Edits to a nanobody modeled against a PIN domain-containing protein

The target is a PIN domain-containing protein from Alphaproteobacteria.

Target sequence: MASKPPVAVYDACVLYPFHLRNVLIQCAFDGLVEARWTDDIHDEWIRNLAANTQALPIERLIATRNRMKAVLPDADVSDYHRLIRNLRLPDLDDRHVLAAAIAGKASLIVTWNLRDFPGKRPCFLRCNQPVSG

Starting nanobody (numbered sequentially along the chain): QVKLEESGGGSVQAGGSLRLSCAASGHIYSNDVFGWFRQVPGKEREGVARINDDFGLIWYADSVRDRFTISQDNAKNTVYLQMNSLKLEDTAIYYCTLSKGAYRDRTGRVAVWGQGTQVTVSS

Predicted structure:
């Protein structure tokens, strides 16, 4: 495979749903995308899921995060916090995701938040290989 | 220290099938990724398939998709590559591999290589 896949930050909102998270991990495992994420992104989806779903102990969610990081070891982005203060976005909580994209040299942010990707549909539409089901 | 031992290579006519096996000894972790690479003499090793069974993740190179199937039997610490509809271009040395996490398409993340098993497809 000669061409390089796009580099994409996975926002917390697309990692929150179980089935979408699995599809996104598979896309990265396939080499269709170079996934990126941060500890702040993981903390956000874990915190929200633990608060909204009593059947999921936080220990299981932390274990899931650790498995994700281990199977995609190149995905972790660090050293992005100094970029945050120069970013102007409508929601201050979205600044860390954009900063992560800059620091991780990502060309895409996969998110439901339309303010980060103007348009009508989820911004992750570029998984190039067909997914059954 | 993990060791990988391939078997099942050999000669077959085009259109035929072979099943490669790779027995792993040592400690296997749930995040380990097993794979198969192949090498045609004079060319670089290329990825053929990889699997992480714990996450249910499987990848195939485009050249083998729909013809090859990778599977893992955790009870036997064994990984298989079922190769169907074999073509002359599938002739290569096939290596079982283990890595700590997914590798994109580079050999530099492979932690363990098997010794290799020859597959020869003839007309």
């Amino acid at each position: 495979m000669a061409s390089k896949p796009p580099v994409a930050v996975y926002d917390a909102c697309v990692l929150y749903p179980f089935h979408l998270r699995n599809v996104l991990i598979q896309c990265a495992f396939d080499g269709l995308v170079e996934a990126r994420w941060t500890d702040d992104i993981h903390d956000e989806w874990i915190r929200n899921l633990a608060a909204n779903t009593q059947a999921l102990p936080i220990e299981r969610l932390i274990a899931t995060r650790n498995r994700m990081k281990a199977v995609l070891p190149d995905a972790d982005v660090s050293d992005y916090h100094r970029l945050i203060r120069n970013l102007r976005l409508p929601d201050l909580d979205d600044r860390h995701v954009l900063a992560a994209a800059i620091a991780g040299k990502a060309s895409l942010i996969v998110t439901w938040n339309l303010r980060d990707f103007p348009g009508k549909r989820p911004c992750f539409l570029r998984c190039n290989q067909p997914v059954s089901g | 220290q993990v060791k990988l031992e391939e078997s099942g290579g050999g000669s077959v006519q085009a259109g035929g099938s072979l099943r490669l096996s790779c027995a792993a000894s040592g400690h296997i972790y749930s995040n380990d990724v097993f794979g198969w690479f192949r090498q045609v003499p004079g060319k670089e090793r290329e990825g053929v398939a990889r699997i992480n069974d714990d996450f249910g993740l499987i990848w195939y190179a485009d050249s083998v998709r729909d013809r090859f199937t990778i599977s893992q039997d955790n009870a036997k610490n064994t990984v298989y590559l079922q190769m169907n509809s074999l073509k002359l271009e599938d002739t290569a040395i096939y290596y079982c591999t283990l890595s700590k996490g997914a590798y994109r398409d580079r050999t530099g993340r492979v932690a363990v290589w098997g010794q290799g098993t020859q597959v020869t497809v003839s007309s």

Nothing here is measured in a laboratory: every structure is computed, and every effect is judged from the predicted interface.

Trial 1 makes the CDR2 edit L57→F. Modeling suggests that the binder loses affinity for the target. Leucine here rests against target I25, Q26, F29 and V71, spanning two helices, whereas the phenylalanine variant cannot be placed on the target reliably. Both side chains are hydrophobic, so the difficulty may lie in the bulk and rigidity of the ring. The starting design remains the running best.

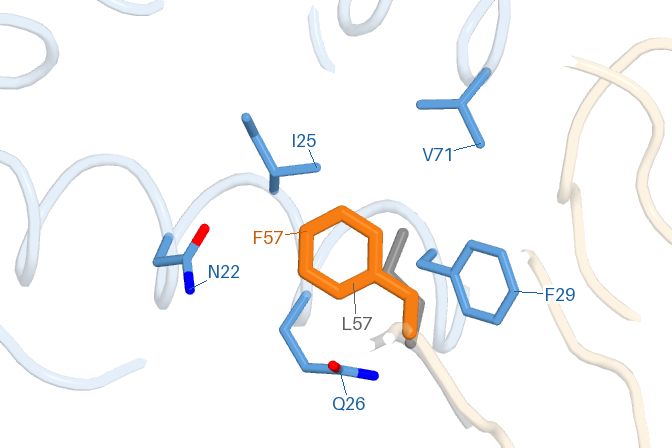
L57→F near target I25, Q26, F29 and V71, with the old side chain gray, the new one orange and target residues blue. These views use one predicted model apiece and draw its polar contacts as dashes; a bond that most other predictions lack is treated as absent in the text.

In trial 2, the predicted effect of F55→L, also in CDR2, is favorable. Phenylalanine contacts target I25, R67, M68 and V71, while leucine keeps only R67 and V71. Touching more residues is therefore not necessarily an advantage. A smaller, more flexible hydrophobic side chain may settle more easily against the helix that carries R67 and V71. The edit is carried forward.

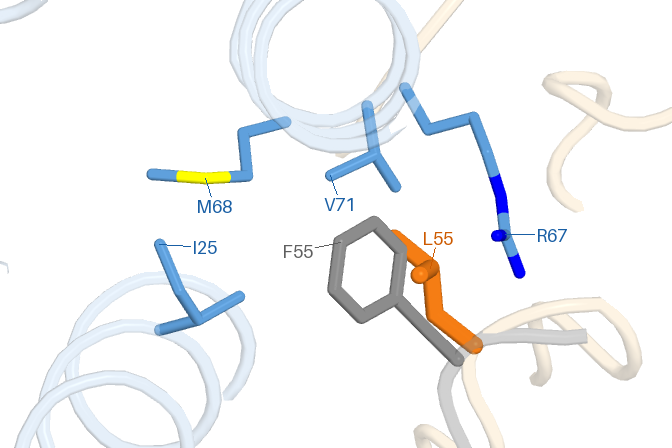
F55→L with target I25, R67, M68 and V71.

Trial 3 combines N31→T in CDR1 with Y103→R in CDR3, and predicted affinity improves. Threonine retains the asparagine's contact with target A70 and also reaches R67. Where tyrosine had no lasting contact, arginine lies against target P73 and forms a salt bridge with D74. Elsewhere, binder D54 loses its backbone hydrogen bond to target R67, and binder R104 leaves target G31. The added packing and the charge pair are both plausible contributors, but the trial does not separate them. Both edits are kept.

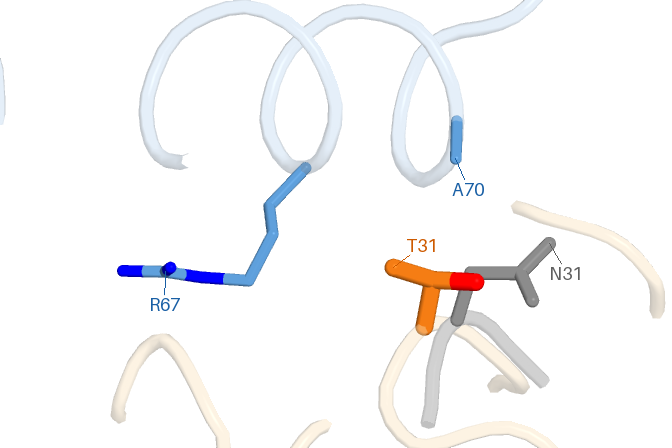
N31→T with target R67 and A70.

Trial 4 grafts the CDR3 edit V110→G onto the running best, which is predicted to tighten its grip on the target. Neither valine nor glycine makes a persistent target contact, although binder R104 now rests against target D74. Glycine permits backbone angles that valine disfavors, so it may let the loop arrange itself better, an indirect effect that the contacts cannot confirm. G110 joins the running best.

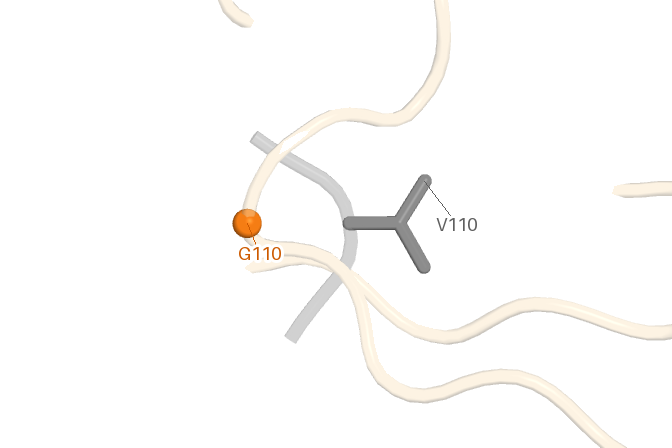
V110→G, with no target residue near enough to be drawn.

Trial 5 makes R103→S and R106→G in CDR3. Modeling suggests that the binder roughly retains its affinity. Position 103 gives up target P73 and the salt bridge to D74, and position 106 gives up target G31 and a hydrogen bond to the backbone of F29. Meanwhile, binder R104 trades a backbone hydrogen bond to D74 for a salt bridge with it, and binder R50 gains a hydrogen bond to the backbone of target D30. These other arginines may compensate for the two removed. Neither edit is kept.

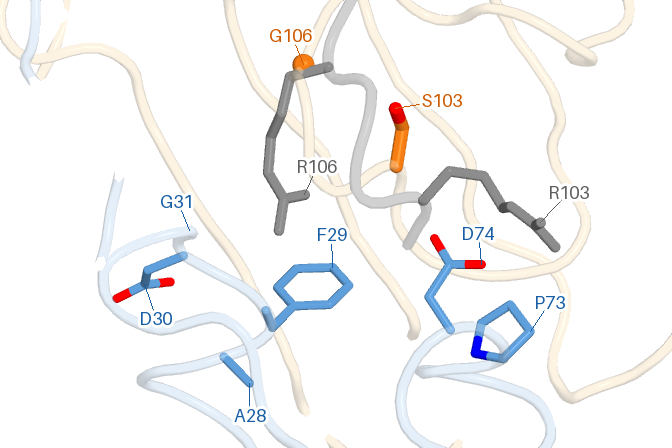
R103→S and R106→G with target F29, D30, G31, P73 and D74.

In trial 6, the predicted effect of N52→K in CDR2 is strongly unfavorable. Asparagine sits against target F29 and V71, but with lysine the model finds no dependable binding arrangement. A long, charged side chain is probably hard to accommodate beside these two nonpolar residues, where it could be both crowded and shielded from water. N52 stays.

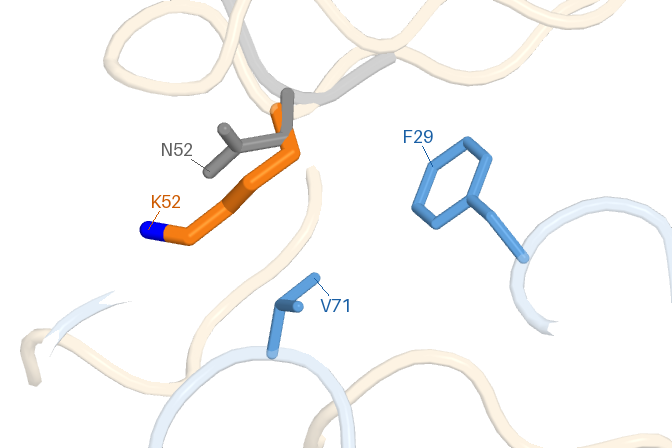
N52→K with target F29 and V71.

Trial 7 tests I51→Y in CDR2, after which predicted affinity is essentially unchanged. Both side chains only graze target F29. Nearby contacts shuffle: binder T31 and D54 gain packing against target V71 and R67, respectively, while binder R50 loses its hydrogen bond to the F29 backbone and binder L57 loses V71. The larger ring brings no new contact of its own, and I51 is retained.

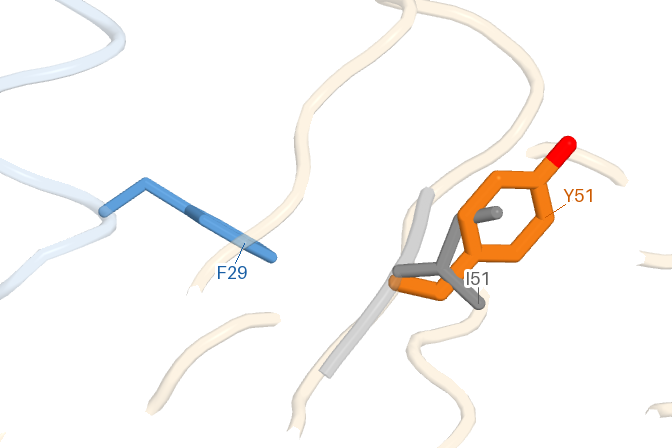
I51→Y with target F29.

Trial 8 grafts L57→V onto the running best and is predicted to loosen its grip greatly. Leucine's contacts with target I25, Q26, F29 and V71 give way to a complex too uncertain to interpret. Valine is shorter and branches next to the backbone, so it may fail to fill the same space. Since phenylalanine also fares worse, the position appears to need a particular shape as well as hydrophobicity. L57 stays.

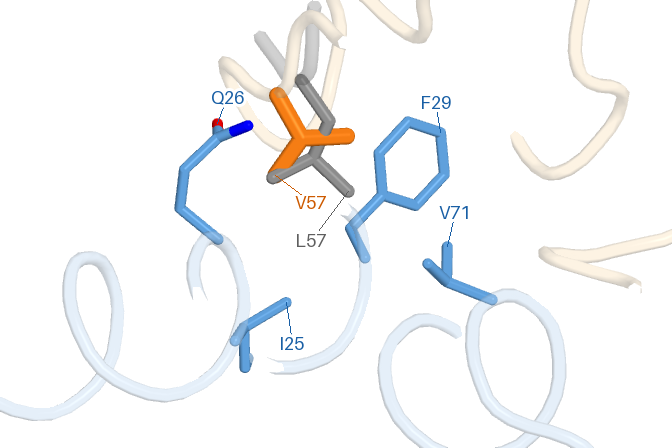
L57→V with target I25, Q26, F29 and V71.

Trial 9 pairs V33→I in CDR1 with D105→A in CDR3. Modeling suggests that the binder gains affinity. Isoleucine, like valine, contacts target F29, and position 105 has no stable target contact in either form. Binder R50 gains a hydrogen bond to the backbone of target D30, while binder N52 and L57 lose target V71 and binder R103 loses target P73. The extra carbon may fit F29 more snugly, and removing an aspartate may suit a site bearing the acidic D30 and D74, but neither edit can be credited alone. Both are carried forward.

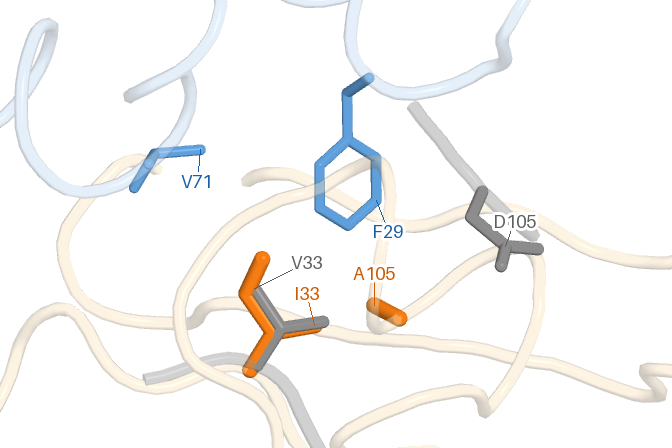
V33→I and D105→A with target F29 and V71.

In trial 10, T31→S in CDR1 and R50→Y in CDR2 together have little predicted effect. Threonine packs against target R67 and A70, whereas serine, lacking its methyl group, only brushes A70 and V71. Tyrosine preserves the arginine's packing and backbone hydrogen bond at target F29, but not the bond to D30. Binder N52 gains contact with F29 and V71, binder R106 bonds to the F29 backbone, and binder W59 loses F29. The gains and losses may balance, and the running best is unchanged.

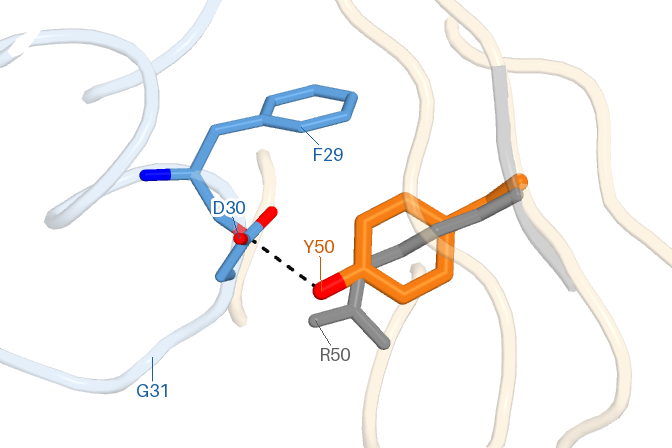
R50→Y with target F29, D30 and G31.

Trial 11 tests L57→R, and predicted affinity is reduced. Arginine still contacts target Q26 and F29 and adds hydrogen bonds to Q26 and to N22, including its backbone, but it loses leucine's contact with I25. At target R67, binder T31 loses its packing and binder D54 exchanges its salt bridge for simple contact. The new hydrogen bonds apparently do not repay these losses. Like the phenylalanine and valine variants, this one points to leucine's fit, and L57 is retained.

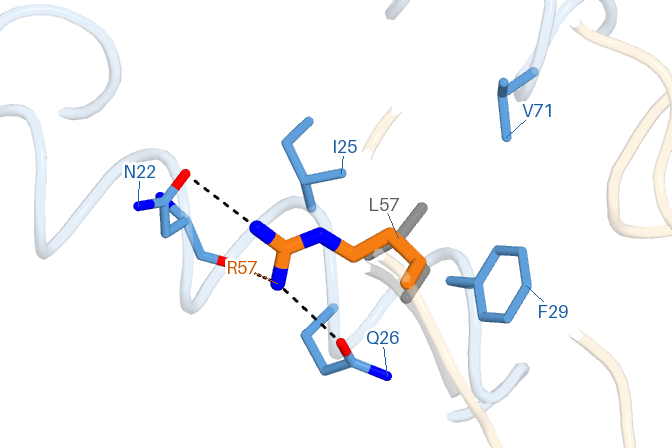
L57→R with target N22, I25, Q26, F29 and V71.

Trial 12 grafts R50→L onto the running best, leaving its predicted grip about the same. Leucine maintains the packing against target F29, but its side chain cannot make the arginine's hydrogen bonds to the backbone of F29 and D30. Binder R106 instead bonds to the backbone of target A28 and F29. This stretch of backbone seems able to take its donors from either CDR2 or CDR3. The edit is not adopted.

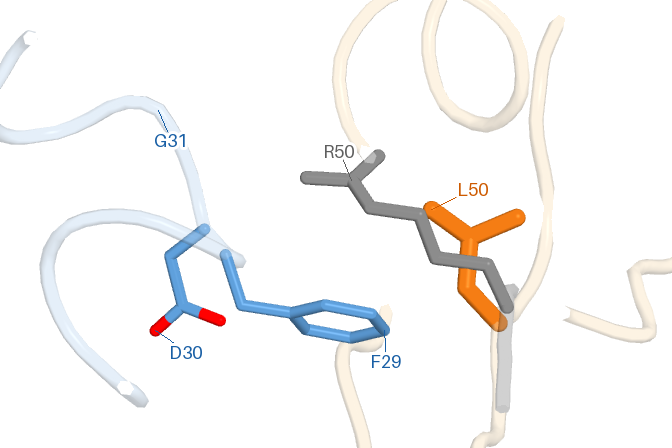
R50→L with target F29, D30 and G31.

Trial 13 combines R50→V with A102→Y in CDR3. Modeling suggests that the binder loses much of its affinity. Valine keeps contact with target F29 but lacks the hydrogen bonds to the F29 and D30 backbone, which binder R106 takes over. Tyrosine keeps alanine's contact with F29 and its backbone-to-backbone hydrogen bond with target V71, and adds L72. These contacts do not explain so large a drop. Because leucine is tolerated at position 50, strain from the bulky Y102 is a reasonable suspect, although valine may itself be too short. Neither edit is kept.

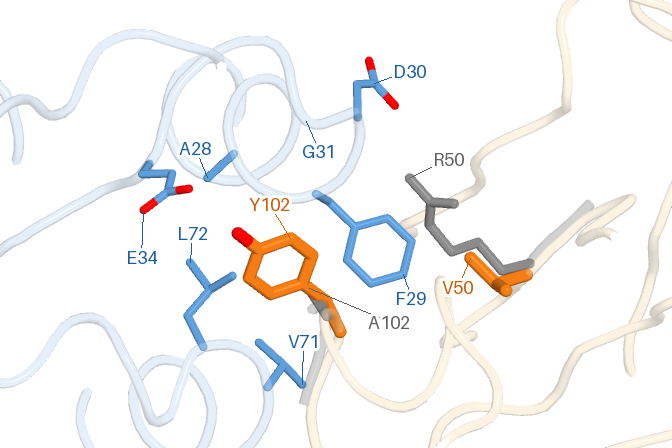
R50→V and A102→Y with target F29, D30, V71 and L72.

In trial 14, R103→K has no clear predicted effect. Arginine forms a salt bridge with target D74, whereas lysine keeps the positive charge but has only marginal contact with E34 and D74. In line with trial 5, this particular salt bridge appears dispensable. R103 remains in the running best.

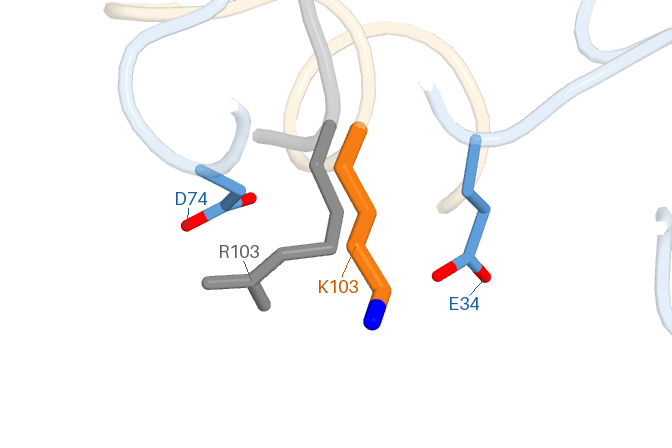
R103→K with target E34 and D74.

Trial 15 tests W59→H in CDR2, and predicted affinity is about unchanged. Both rings lie against target F29 and D30, and histidine adds a hydrogen bond to D30. A smaller, more polar ring seems adequate where a nonpolar residue adjoins an acidic one, perhaps because the bond offsets the lost surface. W59 stays.

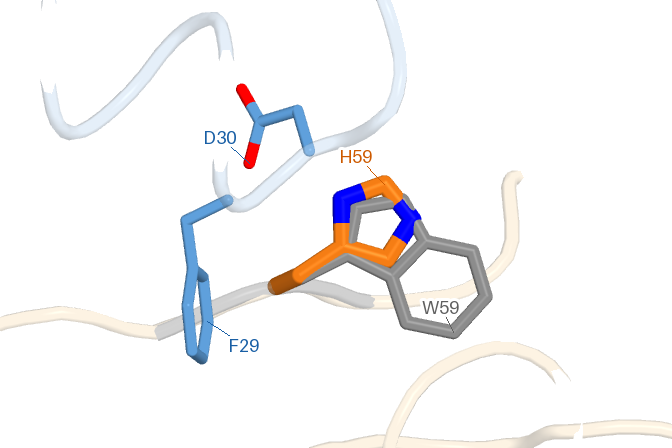
W59→H with target F29 and D30.

Trial 16 grafts the CDR2 edit I58→T onto the running best, with little change to its predicted grip. The hydrogen bond to target Q26 comes from the backbone of position 58 and survives the exchange, while binder R103 gains packing against target D74. A backbone contact can plausibly tolerate a more polar side chain of similar branching. The edit is not carried forward.

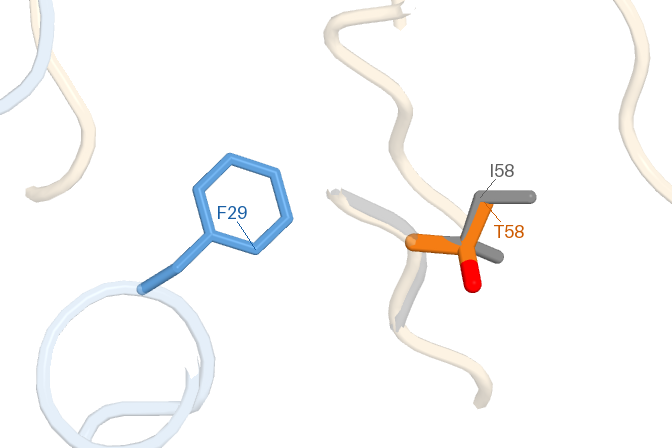
I58→T with target F29.

Trial 17 makes I51→V. Modeling suggests that the binder retains about the same affinity. Valine, like isoleucine, makes only glancing contact with target F29. With tyrosine also neutral here, this side chain appears to contribute little to the interface. I51 stays.

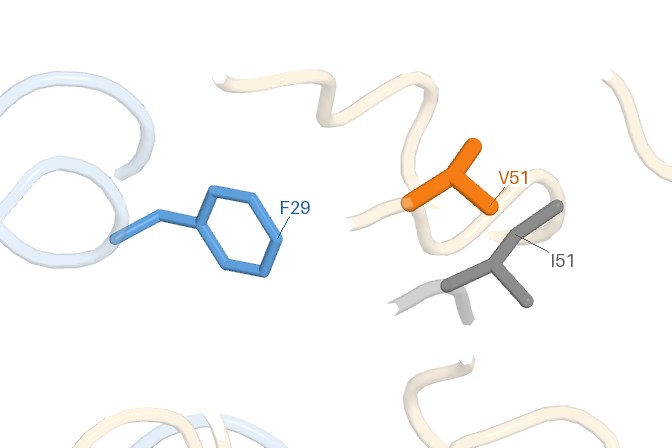
I51→V with target F29.

In trial 18, the predicted effect of I58→Y together with W59→I is strongly unfavorable. Position 58 keeps its backbone hydrogen bond to target Q26, and position 59 still contacts target F29 and D30. Binder R50 loses its bond to the D30 backbone, but that loss is tolerated in trials 10 and 12, so the contacts leave the drop unexplained. Isoleucine may be a poor substitute for a flat ring at 59, or tyrosine may disturb the backbone at 58. Neither edit is adopted.

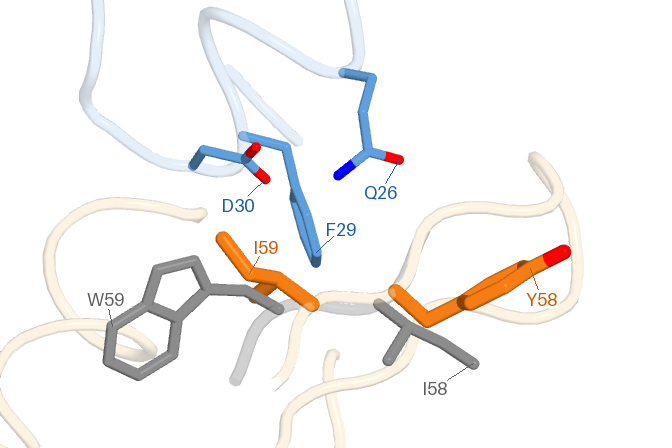
I58→Y and W59→I with target Q26, F29 and D30.

The best design overall is the one from trial 9, carrying N31→T, V33→I, F55→L, Y103→R, D105→A and V110→G. It is predicted to bind far better than the starting nanobody, and its interface is modeled with confidence.

Final sequence: QVKLEESGGGSVQAGGSLRLSCAASGHIYSTDIFGWFRQVPGKEREGVARINDDLGLIWYADSVRDRFTISQDNAKNTVYLQMNSLKLEDTAIYYCTLSKGARRARTGRGAVWGQGTQVTVSS

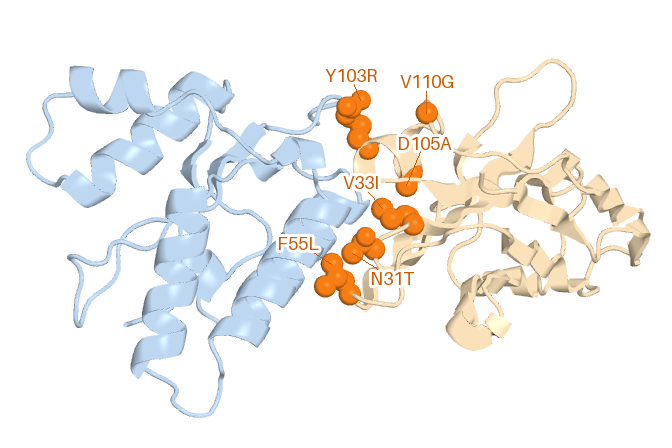
The final complex, with the target pale blue, the binder pale orange and side chains that differ from the start shown as orange spheres.

The predictions favor a binder that surrounds target F29 with well-fitted side chains, here I33, R50, L57, W59 and A102, and that also engages the helix bearing target R67 and V71. Leucine is preferred at binder position 57, against target I25, Q26 and F29, over the larger, smaller and charged alternatives tried. Leucine is also preferred to phenylalanine at 55, against R67 and V71. Backbone hydrogen bonds from binder 58 to target Q26 and from binder 102 to target V71 complete this core, with binder T31 and D54 meeting target R67 beside it. Away from direct contact, glycine is favored over valine at binder 110.

The predictions are more permissive about which residue supplies a polar contact. Binder position 50 accepts arginine, tyrosine or leucine against F29, position 59 accepts a tryptophan or histidine ring, and position 51 tolerates a range of sizes. A basic CDR3 residue near target D74 is a recurring feature, though the salt bridge from 103 is not required. The changes to avoid are lysine at 52, phenylalanine, valine or arginine at 57, and the pairs V50 with Y102 and Y58 with I59. Overall, the models favor a close fit around target F29 and V71 over added bulk or extra hydrogen bonds.